# Substitutions in a nanobody against a nuclear transport factor 2 family protein

The target is a nuclear transport factor 2 family protein from Mucispirillum.

Target sequence: MIKAENILQKRIEYFKNKEYEKIYDIYSLESEFRRYFENKEIYKKHFEKLIDTLVPESVEIYKVLYNNERAEILFLEKLRDLKEDKLINCYSKSYLVLENGSWKILKEIRESTLNKGV

Starting nanobody, numbered sequentially along the chain: EVQLQASGGGFVQPGGSLRLSCAASGSTSSLYGIGWFRQAPGKEREFVSAIIDIYPVYSYYADSVKGRFTISRDNSKNTVYLQMNSLRAEDTATYYCAPTSPKKRYSEYAYWGQGTQVTVSS

Predicted structure:
Amino acid sequence: MIKAENILQKRIEYFKNKEYEKIYDIYSLESEFRRYFENKEIYKKHFEKLIDTLVPESVEIYKVLYNNERAEILFLEKLRDLKEDKLINCYSKSYLVLENGSWKILKEIRESTLNKGV
Amino acid sequence: EVQLQASGGGFVQPGGSLRLSCAASGSTSSLYGIGWFRQAPGKEREFVSAIIDIYPVYSYYADSVKGRFTISRDNSKNTVYLQMNSLRAEDTATYYCAPTSPKKRYSEYAYWGQGTQVTVSS
């Protein structure tokens, strides 16, 4: 079975390779992500018009909890602000669900801190 | 059920700067996008900028403000800022903040509150 935390590293790889539709596919059909972005083409086109975005660089997993077909992951994601050339620490918790044999992100609580640095 | 309160407006000469704040309170659990809008007397309300905190985190700007305005959000996600630099007379308007989403046109938010006045004049 593929570990749930591998999704977070894949998400960074997909972003770096501009595979935005693959990012869309790692989110649960019931997630706020899917409600916010109605389809993967809307999500992909979003990046074609952006001037300012944070670029994910790395993820550090602190804790993973499995309970049946659910998982919770506590992690730090470091994001590059290209405009100011600064790393931003984004301390996060993701809730994942197993859907059709694949781990999907159902919900993610995220914080970013410009003042905490690298 | 979420309440958004804009503040920080004022009077400034052309070329000056102001920073607006949008404080969120109430039921904020699903508030991922906040946008700034403005309305000059006799004109329709227009989009200015939005910040969306759904992976990764990104910002939008109207063409008329790109390079002059910067939107940001603090750690708590309770306050969004609009830093306005190189202000021009045509930036004079009442500025409002409101929730945003890809499914809803920004101009269709039903309850806008009072807003904050920005006046750019010699």

All structures and binding outcomes here are computed, and none has been tested by experiment.

## 1. I54P+P102T

Binder I54 in CDR2 lies against target F33, Y36 and F37, and binder P102 in CDR3 shares the last two. For I54P+P102T, the model expects binding to fall.

No reliable binding position emerges. Both substitutions may disturb the cover over this aromatic patch, but their effects cannot be separated. The starting nanobody remains the working design.

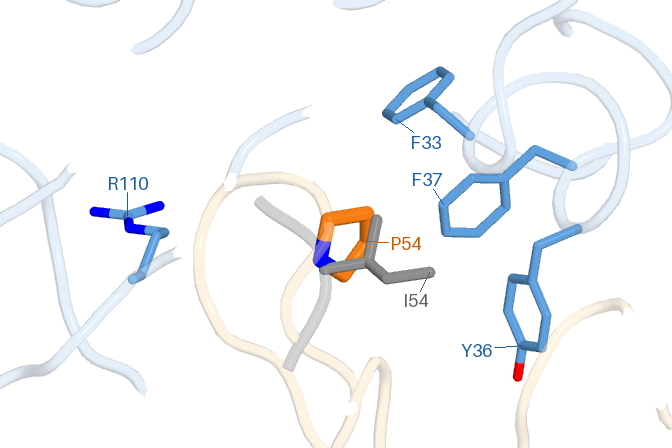
I54P beside target F33, Y36 and F37, with the old side chain gray, the new one orange and target residues blue. These views use one predicted model apiece and draw its polar contacts as dashes; the text counts only contacts that most of the models share.

## 2. I52V+P56N

In CDR2, binder I52 touches target Y36, while binder P56 meets target F15 and F47 and hydrogen-bonds through its backbone to R110. Assuming the binder acquires I52V+P56N, the complex is predicted to be less stable.

The candidate cannot be placed with confidence and is dropped. A shorter side chain and a polar replacement for proline plausibly cost nonpolar contact.

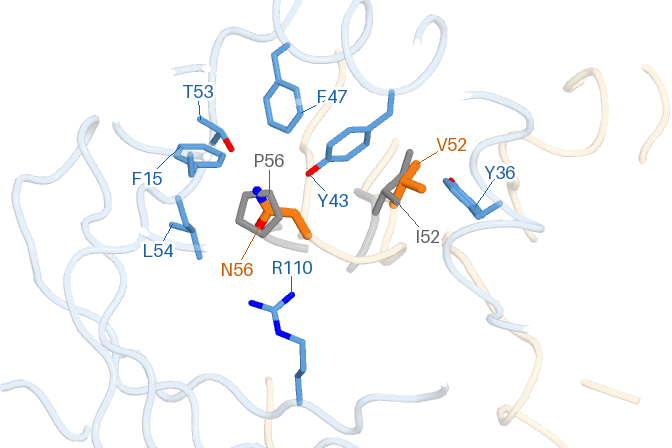
P56N and I52V overlaid on the earlier pose, near target F15, Y36, F47 and R110.

## 3. Y32W+G33A+I54F+S101T

In CDR1, binder Y32 rests on target E32 and binder G33 grazes target Y36, as does S101 of CDR3. Binder I54 covers the aromatic patch. Note on Y32W+G33A+I54F+S101T: predicted binding goes up.

Binder F54 keeps the patch and joins W32 against target E32. Binder A33 now sits against target Y36, which T101 only brushes. Fuller packing around the target's rings is a likely reason, though no single substitution can take the credit. All four enter the working design.

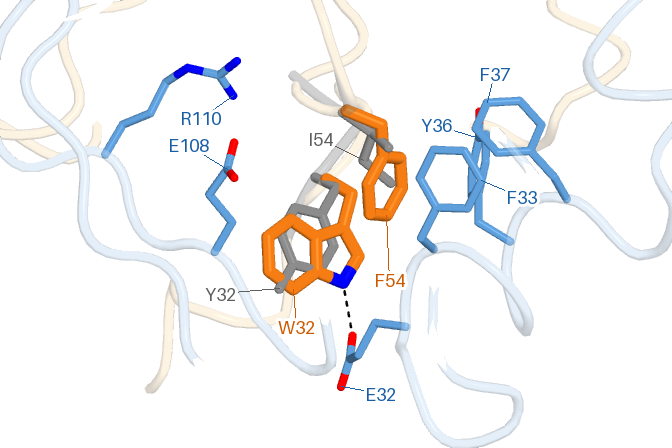
I54F and Y32W with target E32, F33, Y36 and F37.

## 4. I52L+Y55P+V57L+S59G

These positions all lie in CDR2. Binder I52 touches target Y36, and binder Y55 nestles among target R11, F15, I23 and P56, hydrogen-bonding to E77 and, through its backbone, Y43. The backbone of binder V57 bonds to target T53 and L54, and that of S59 to target D52. Carrying I52L+Y55P+V57L+S59G, the binder is predicted to be severely impaired relative to the working design.

No dependable pose is found, and the set is discarded. Losing the tyrosine ring while changing backbone flexibility could undo the loop's fit.

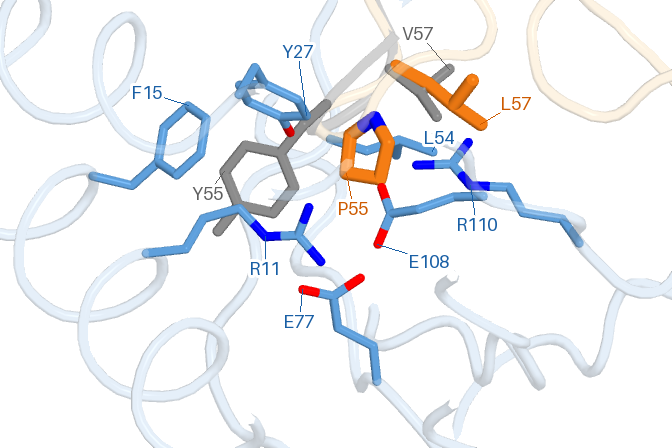
Y55P and V57L near target R11, F15, L54, E77 and R110.

## 5. V57P

Besides its backbone bonds to target T53 and L54, binder V57 leans on target R110. For binding to the target, V57P is predicted to be beneficial.

The pose shifts. Those backbone bonds disappear, as does the one from binder S59 to target D52. Binder P57 stays against target R110, to which binder D53 and F54 gain backbone hydrogen bonds. Proline has no amide hydrogen to donate, but its ring may hold CDR2 in a shape that suits the arginine. V57P is carried forward.

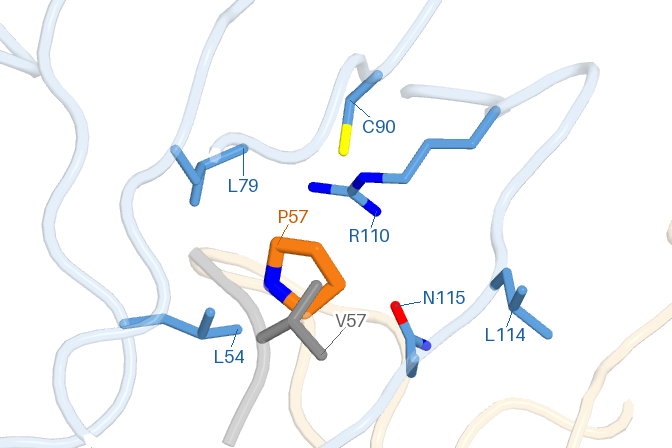
V57P with target L54, L79 and R110.

## 6. K103N

Binder K103 in CDR3 forms a salt bridge with target E38 and touches target I42. K103N against the working design, in predicted binding: a tie.

Binder N103 makes no lasting contact, while binder T100 gains a hydrogen bond to target Y36 and binder Y58 reaches target T53. Either these compensate or the salt bridge contributes little. The working design keeps K103.

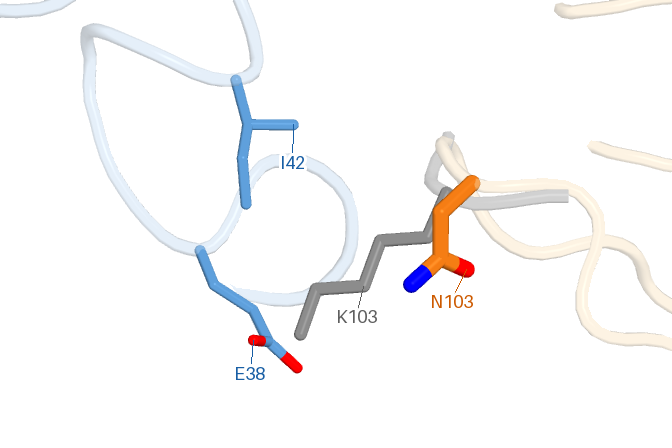
K103N with target E38 and I42.

## 7. S29F+T100I

Binder S29 in CDR1 has no consistent target contact, and T100 in CDR3 only skims target Y36. For S29F+T100I, the model expects binding to rise.

Neither new side chain adds a contact, so direct interactions do not explain the gain. Elsewhere, binder P56 now meets target L54, and binder Y58 meets target T53 and L54, suggesting an indirect effect on how CDR2 sits. Both substitutions are kept.

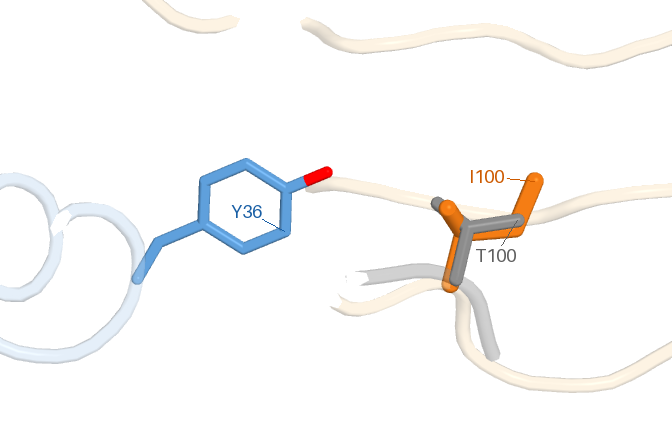
T100I beside target Y36.

## 8. Y55F+Y58W+T101V+K103D

Binder Y55 hydrogen-bonds to target E77, and Y58, also in CDR2, lies along target L50, T53 and L54. Binder T101 brushes target Y36, and binder K103 pairs with target E38. Assuming the binder acquires Y55F+Y58W+T101V+K103D, the complex is expected to be less stable.

Binder F55 still fills its site but lacks the hydroxyl that bonded to target E77. Binder W58 loses target T53, and binder D103 loses the salt bridge. Since K103N is neutral in the model, the broken bridge alone is an unlikely cause; the missing hydroxyl or an acid near target E38 may matter more. Nothing is retained.

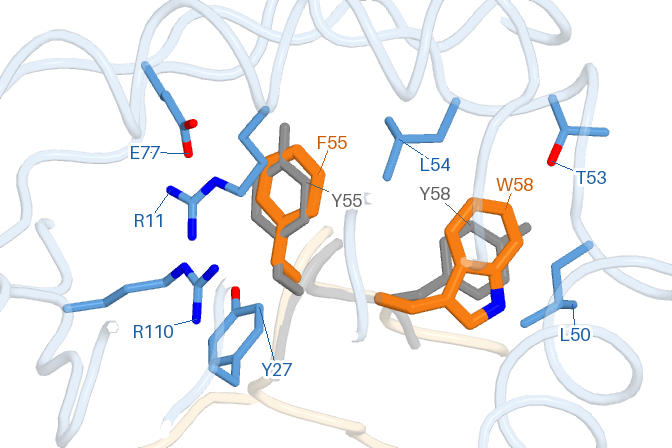
Y55F and Y58W with target R11, L50, T53, L54 and E77.

## 9. F54Y+P57K

Binder F54 spans target E32, F33, Y36 and F37, and binder P57 rests on target L79 and R110. Note on F54Y+P57K: computed binding drops sharply.

In a shifted pose, binder Y54 keeps only target Y36 and F37, binder K57 moves to target L54, and binder Y55 loses its bond to target E77. The added hydroxyl may fit the patch poorly, and lysine may be repelled by target R110. The working design stands.

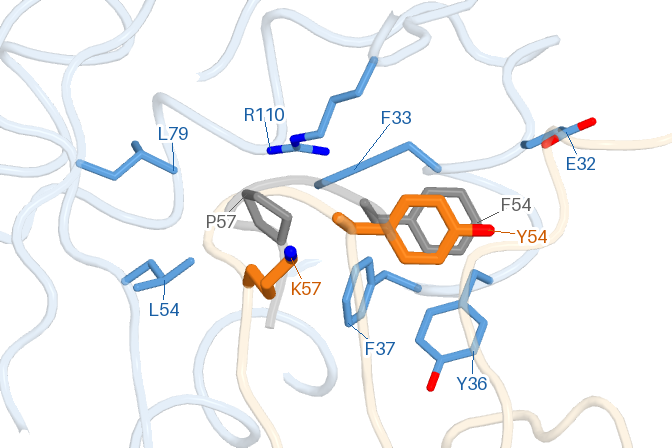
F54Y and P57K with target F33, Y36, F37, L54, L79 and R110.

## 10. I52F

Binder I52 now contacts both Y36 and H46 of the target. Carrying I52F, the binder is predicted to bind less well than the working design.

F52 has the same partners, but binder Y55 trades contact with target F15 for target P56. The larger ring may nudge the loop, although the contacts give no clear explanation. Isoleucine stays.

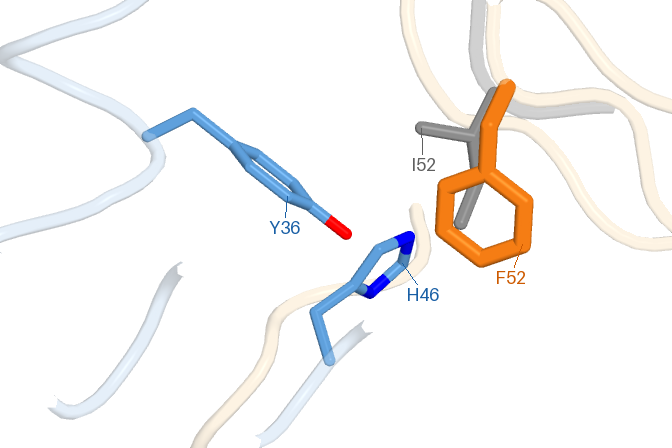
I52F with target Y36 and H46.

## 11. I52L+D53T+Y55E+I100S

Binder I52 touches target Y36 and H46, and binder D53 holds target R110 by a salt bridge and a backbone hydrogen bond. Binder Y55 bonds to target E77, while binder I100 grazes target Y36. For binding to the target, I52L+D53T+Y55E+I100S is modelled as highly detrimental.

The candidate has no trustworthy placement and is set aside. Charge is a plausible cause, since the set removes the arginine's partner and puts a glutamate at a partly nonpolar site beside target E77.

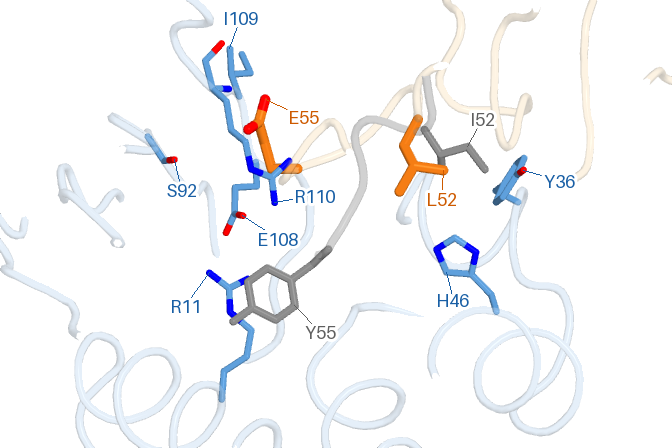
Y55E and I52L overlaid on the earlier pose, near target R11, Y36, H46 and R110.

## 12. A33M+D53T

Binder A33 sits against target Y36, and binder D53 pairs with target R110. A33M+D53T against the working design, in predicted binding: a large advantage to the working design.

Binder M33 still reaches target Y36, but binder T53 hardly meets the arginine. The pose moves, and binder W32 leaves target E32. Loss of the charge pair probably contributes, though methionine's bulk may also displace the binder. Neither substitution is kept.

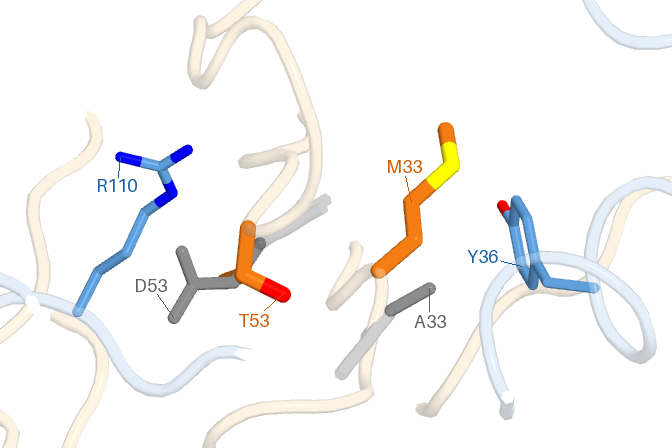
D53T and A33M with target Y36 and R110.

## 13. P57W

Binder P57 fits against target L79 and R110. For P57W, the model expects binding to fall.

Binder W57 contacts target E108 and R110, but binder D53 loses both its salt bridge and its backbone bond to that arginine. The large ring appears to gain its own packing at a neighbour's expense. Proline stays.

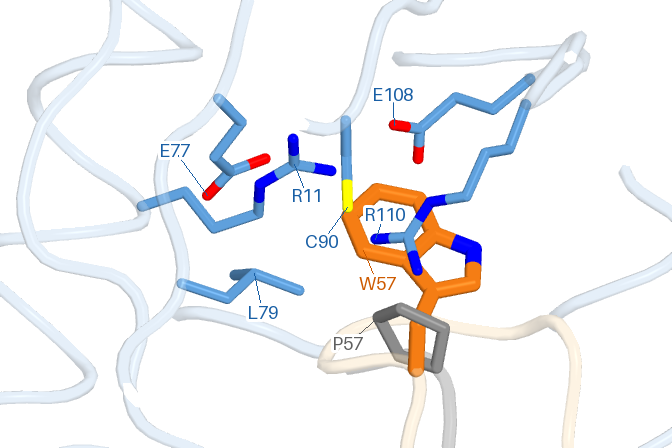
P57W with target L79, E108 and R110.

## 14. D53R+P57V+I100L+T101S

Binder D53 and P57 both engage target R110, while binder I100 and T101 lightly touch target Y36. Assuming the binder acquires D53R+P57V+I100L+T101S, the complex is predicted to be far less stable.

The pose changes and binder R53 finds no steady partner. Binder V57 meets target R110 and L114, and the CDR3 pair remains peripheral. Reversing the charge beside the target's arginine is a likely cause, compounded by undoing V57P. The candidate is dropped.

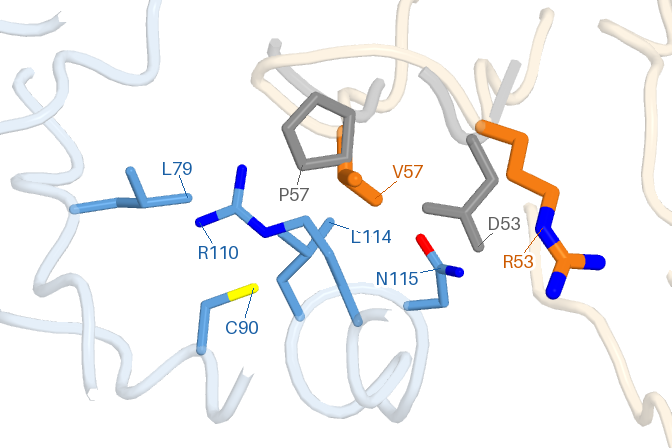
P57V and D53R with target L79, R110 and L114.

## 15. Y106P

Binder Y106 in CDR3 makes no sustained contact with the target. Note on Y106P: predicted binding stays about level.

Binder P106 is also out of contact, and binder P56 lets go of target L54 without evident cost. Position 106 probably tolerates proline because it lies outside the interface. The working design keeps tyrosine.

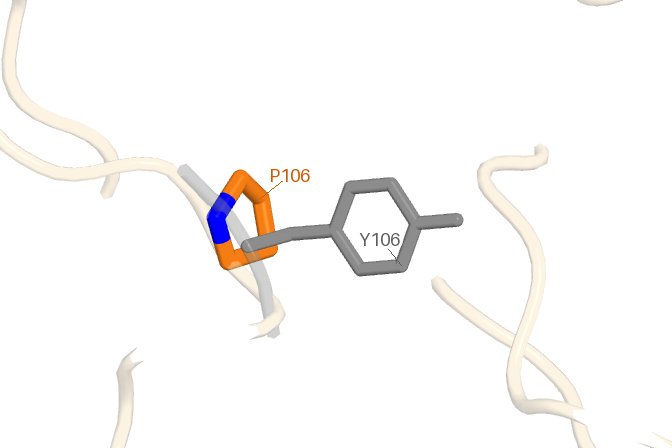
Y106P, with no target residue near enough to draw.

## 16. F54L+Y58Q+I100Y+T101Y

Binder F54 covers the aromatic patch, binder Y58 lies on target L50, T53 and L54, and binder I100 and T101 skim target Y36. Carrying F54L+Y58Q+I100Y+T101Y, the binder is expected to bind much more weakly than the working design.

Both new tyrosines engage target Y36, and binder Q58 hydrogen-bonds to target H46. However, binder L54 misses target E32 and F33, binder Q58 misses target L54, and binder P56 leaves target L50 and L54. The new contacts apparently cannot replace the lost CDR2 packing. None of the four is kept.

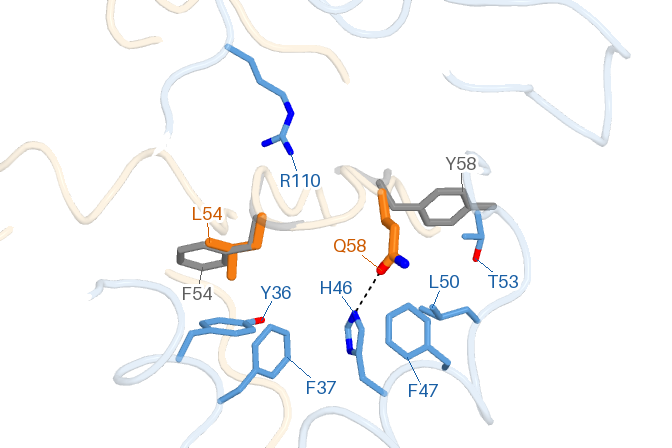
Y58Q and F54L with target Y36, F37, H46, L50 and T53.

## 17. W32S+Y55N+Y58D+I100V

Binder W32 rests on target E32, and binder Y55 sits among target R11, F15, I23 and E77. Binder Y58 covers target L50, T53 and L54, and binder I100 brushes target Y36. For binding to the target, W32S+Y55N+Y58D+I100V is computed to be strongly detrimental.

In an altered pose, binder S32 and N55 hydrogen-bond to target E32 and E77 respectively, and binder D58 forms a salt bridge with target K49. Yet N55 no longer reaches target F15 or I23, nor D58 target T53 or L54. These polar bonds seem a poor exchange for three aromatic side chains. The working design is unchanged.

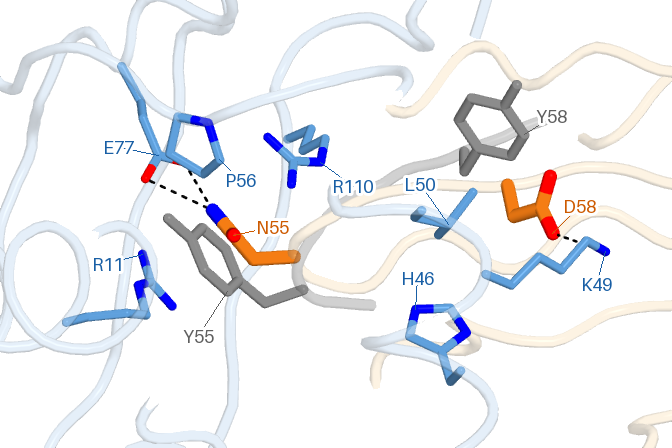
Y55N and Y58D with target R11, K49, L50 and E77.

## The resulting design

The best design is candidate 7, which carries S29F+Y32W+G33A+I54F+V57P+T100I+S101T. It is predicted to bind far better than the starting nanobody, with moderate confidence in the modelled interface.

Final sequence: EVQLQASGGGFVQPGGSLRLSCAASGSTFSLWAIGWFRQAPGKEREFVSAIIDFYPPYSYYADSVKGRFTISRDNSKNTVYLQMNSLRAEDTATYYCAPITPKKRYSEYAYWGQGTQVTVSS

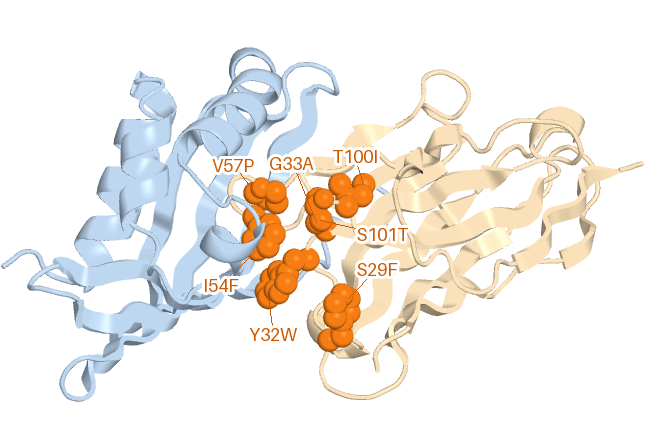
The whole final complex, with the target pale blue, the binder pale orange and side chains that differ from the start as orange spheres.

## What the predictions favor

CDR2 carries the interface. The predictions favor aspartate at binder position 53 to pair with target R110, and proline at 57 against the same arginine. Proline outperforms both valine and tryptophan in single substitutions, as isoleucine does phenylalanine at binder position 52.

Other preferences rest on combined substitutions and, like the case for aspartate, are less certain. Binder position 54 appears to want phenylalanine over target F33, Y36 and F37. Tyrosine at 55 supplies both a ring for target F15 and I23 and a hydroxyl for target E77. Binder P56 and Y58 cover the nonpolar surface of target L50 and L54.

Around this core, the favored binder has W32 against target E32 and a small A33 and P102 against target Y36. The binder pair F29 and I100 seems to help indirectly, while positions 103 and 106 each tolerate a substitution.

The predictions argue against removing or reversing the charge at binder position 53, adding bulk at 52 or 57, and exchanging the CDR2 aromatics for smaller or charged residues, even where a new hydrogen bond or salt bridge results.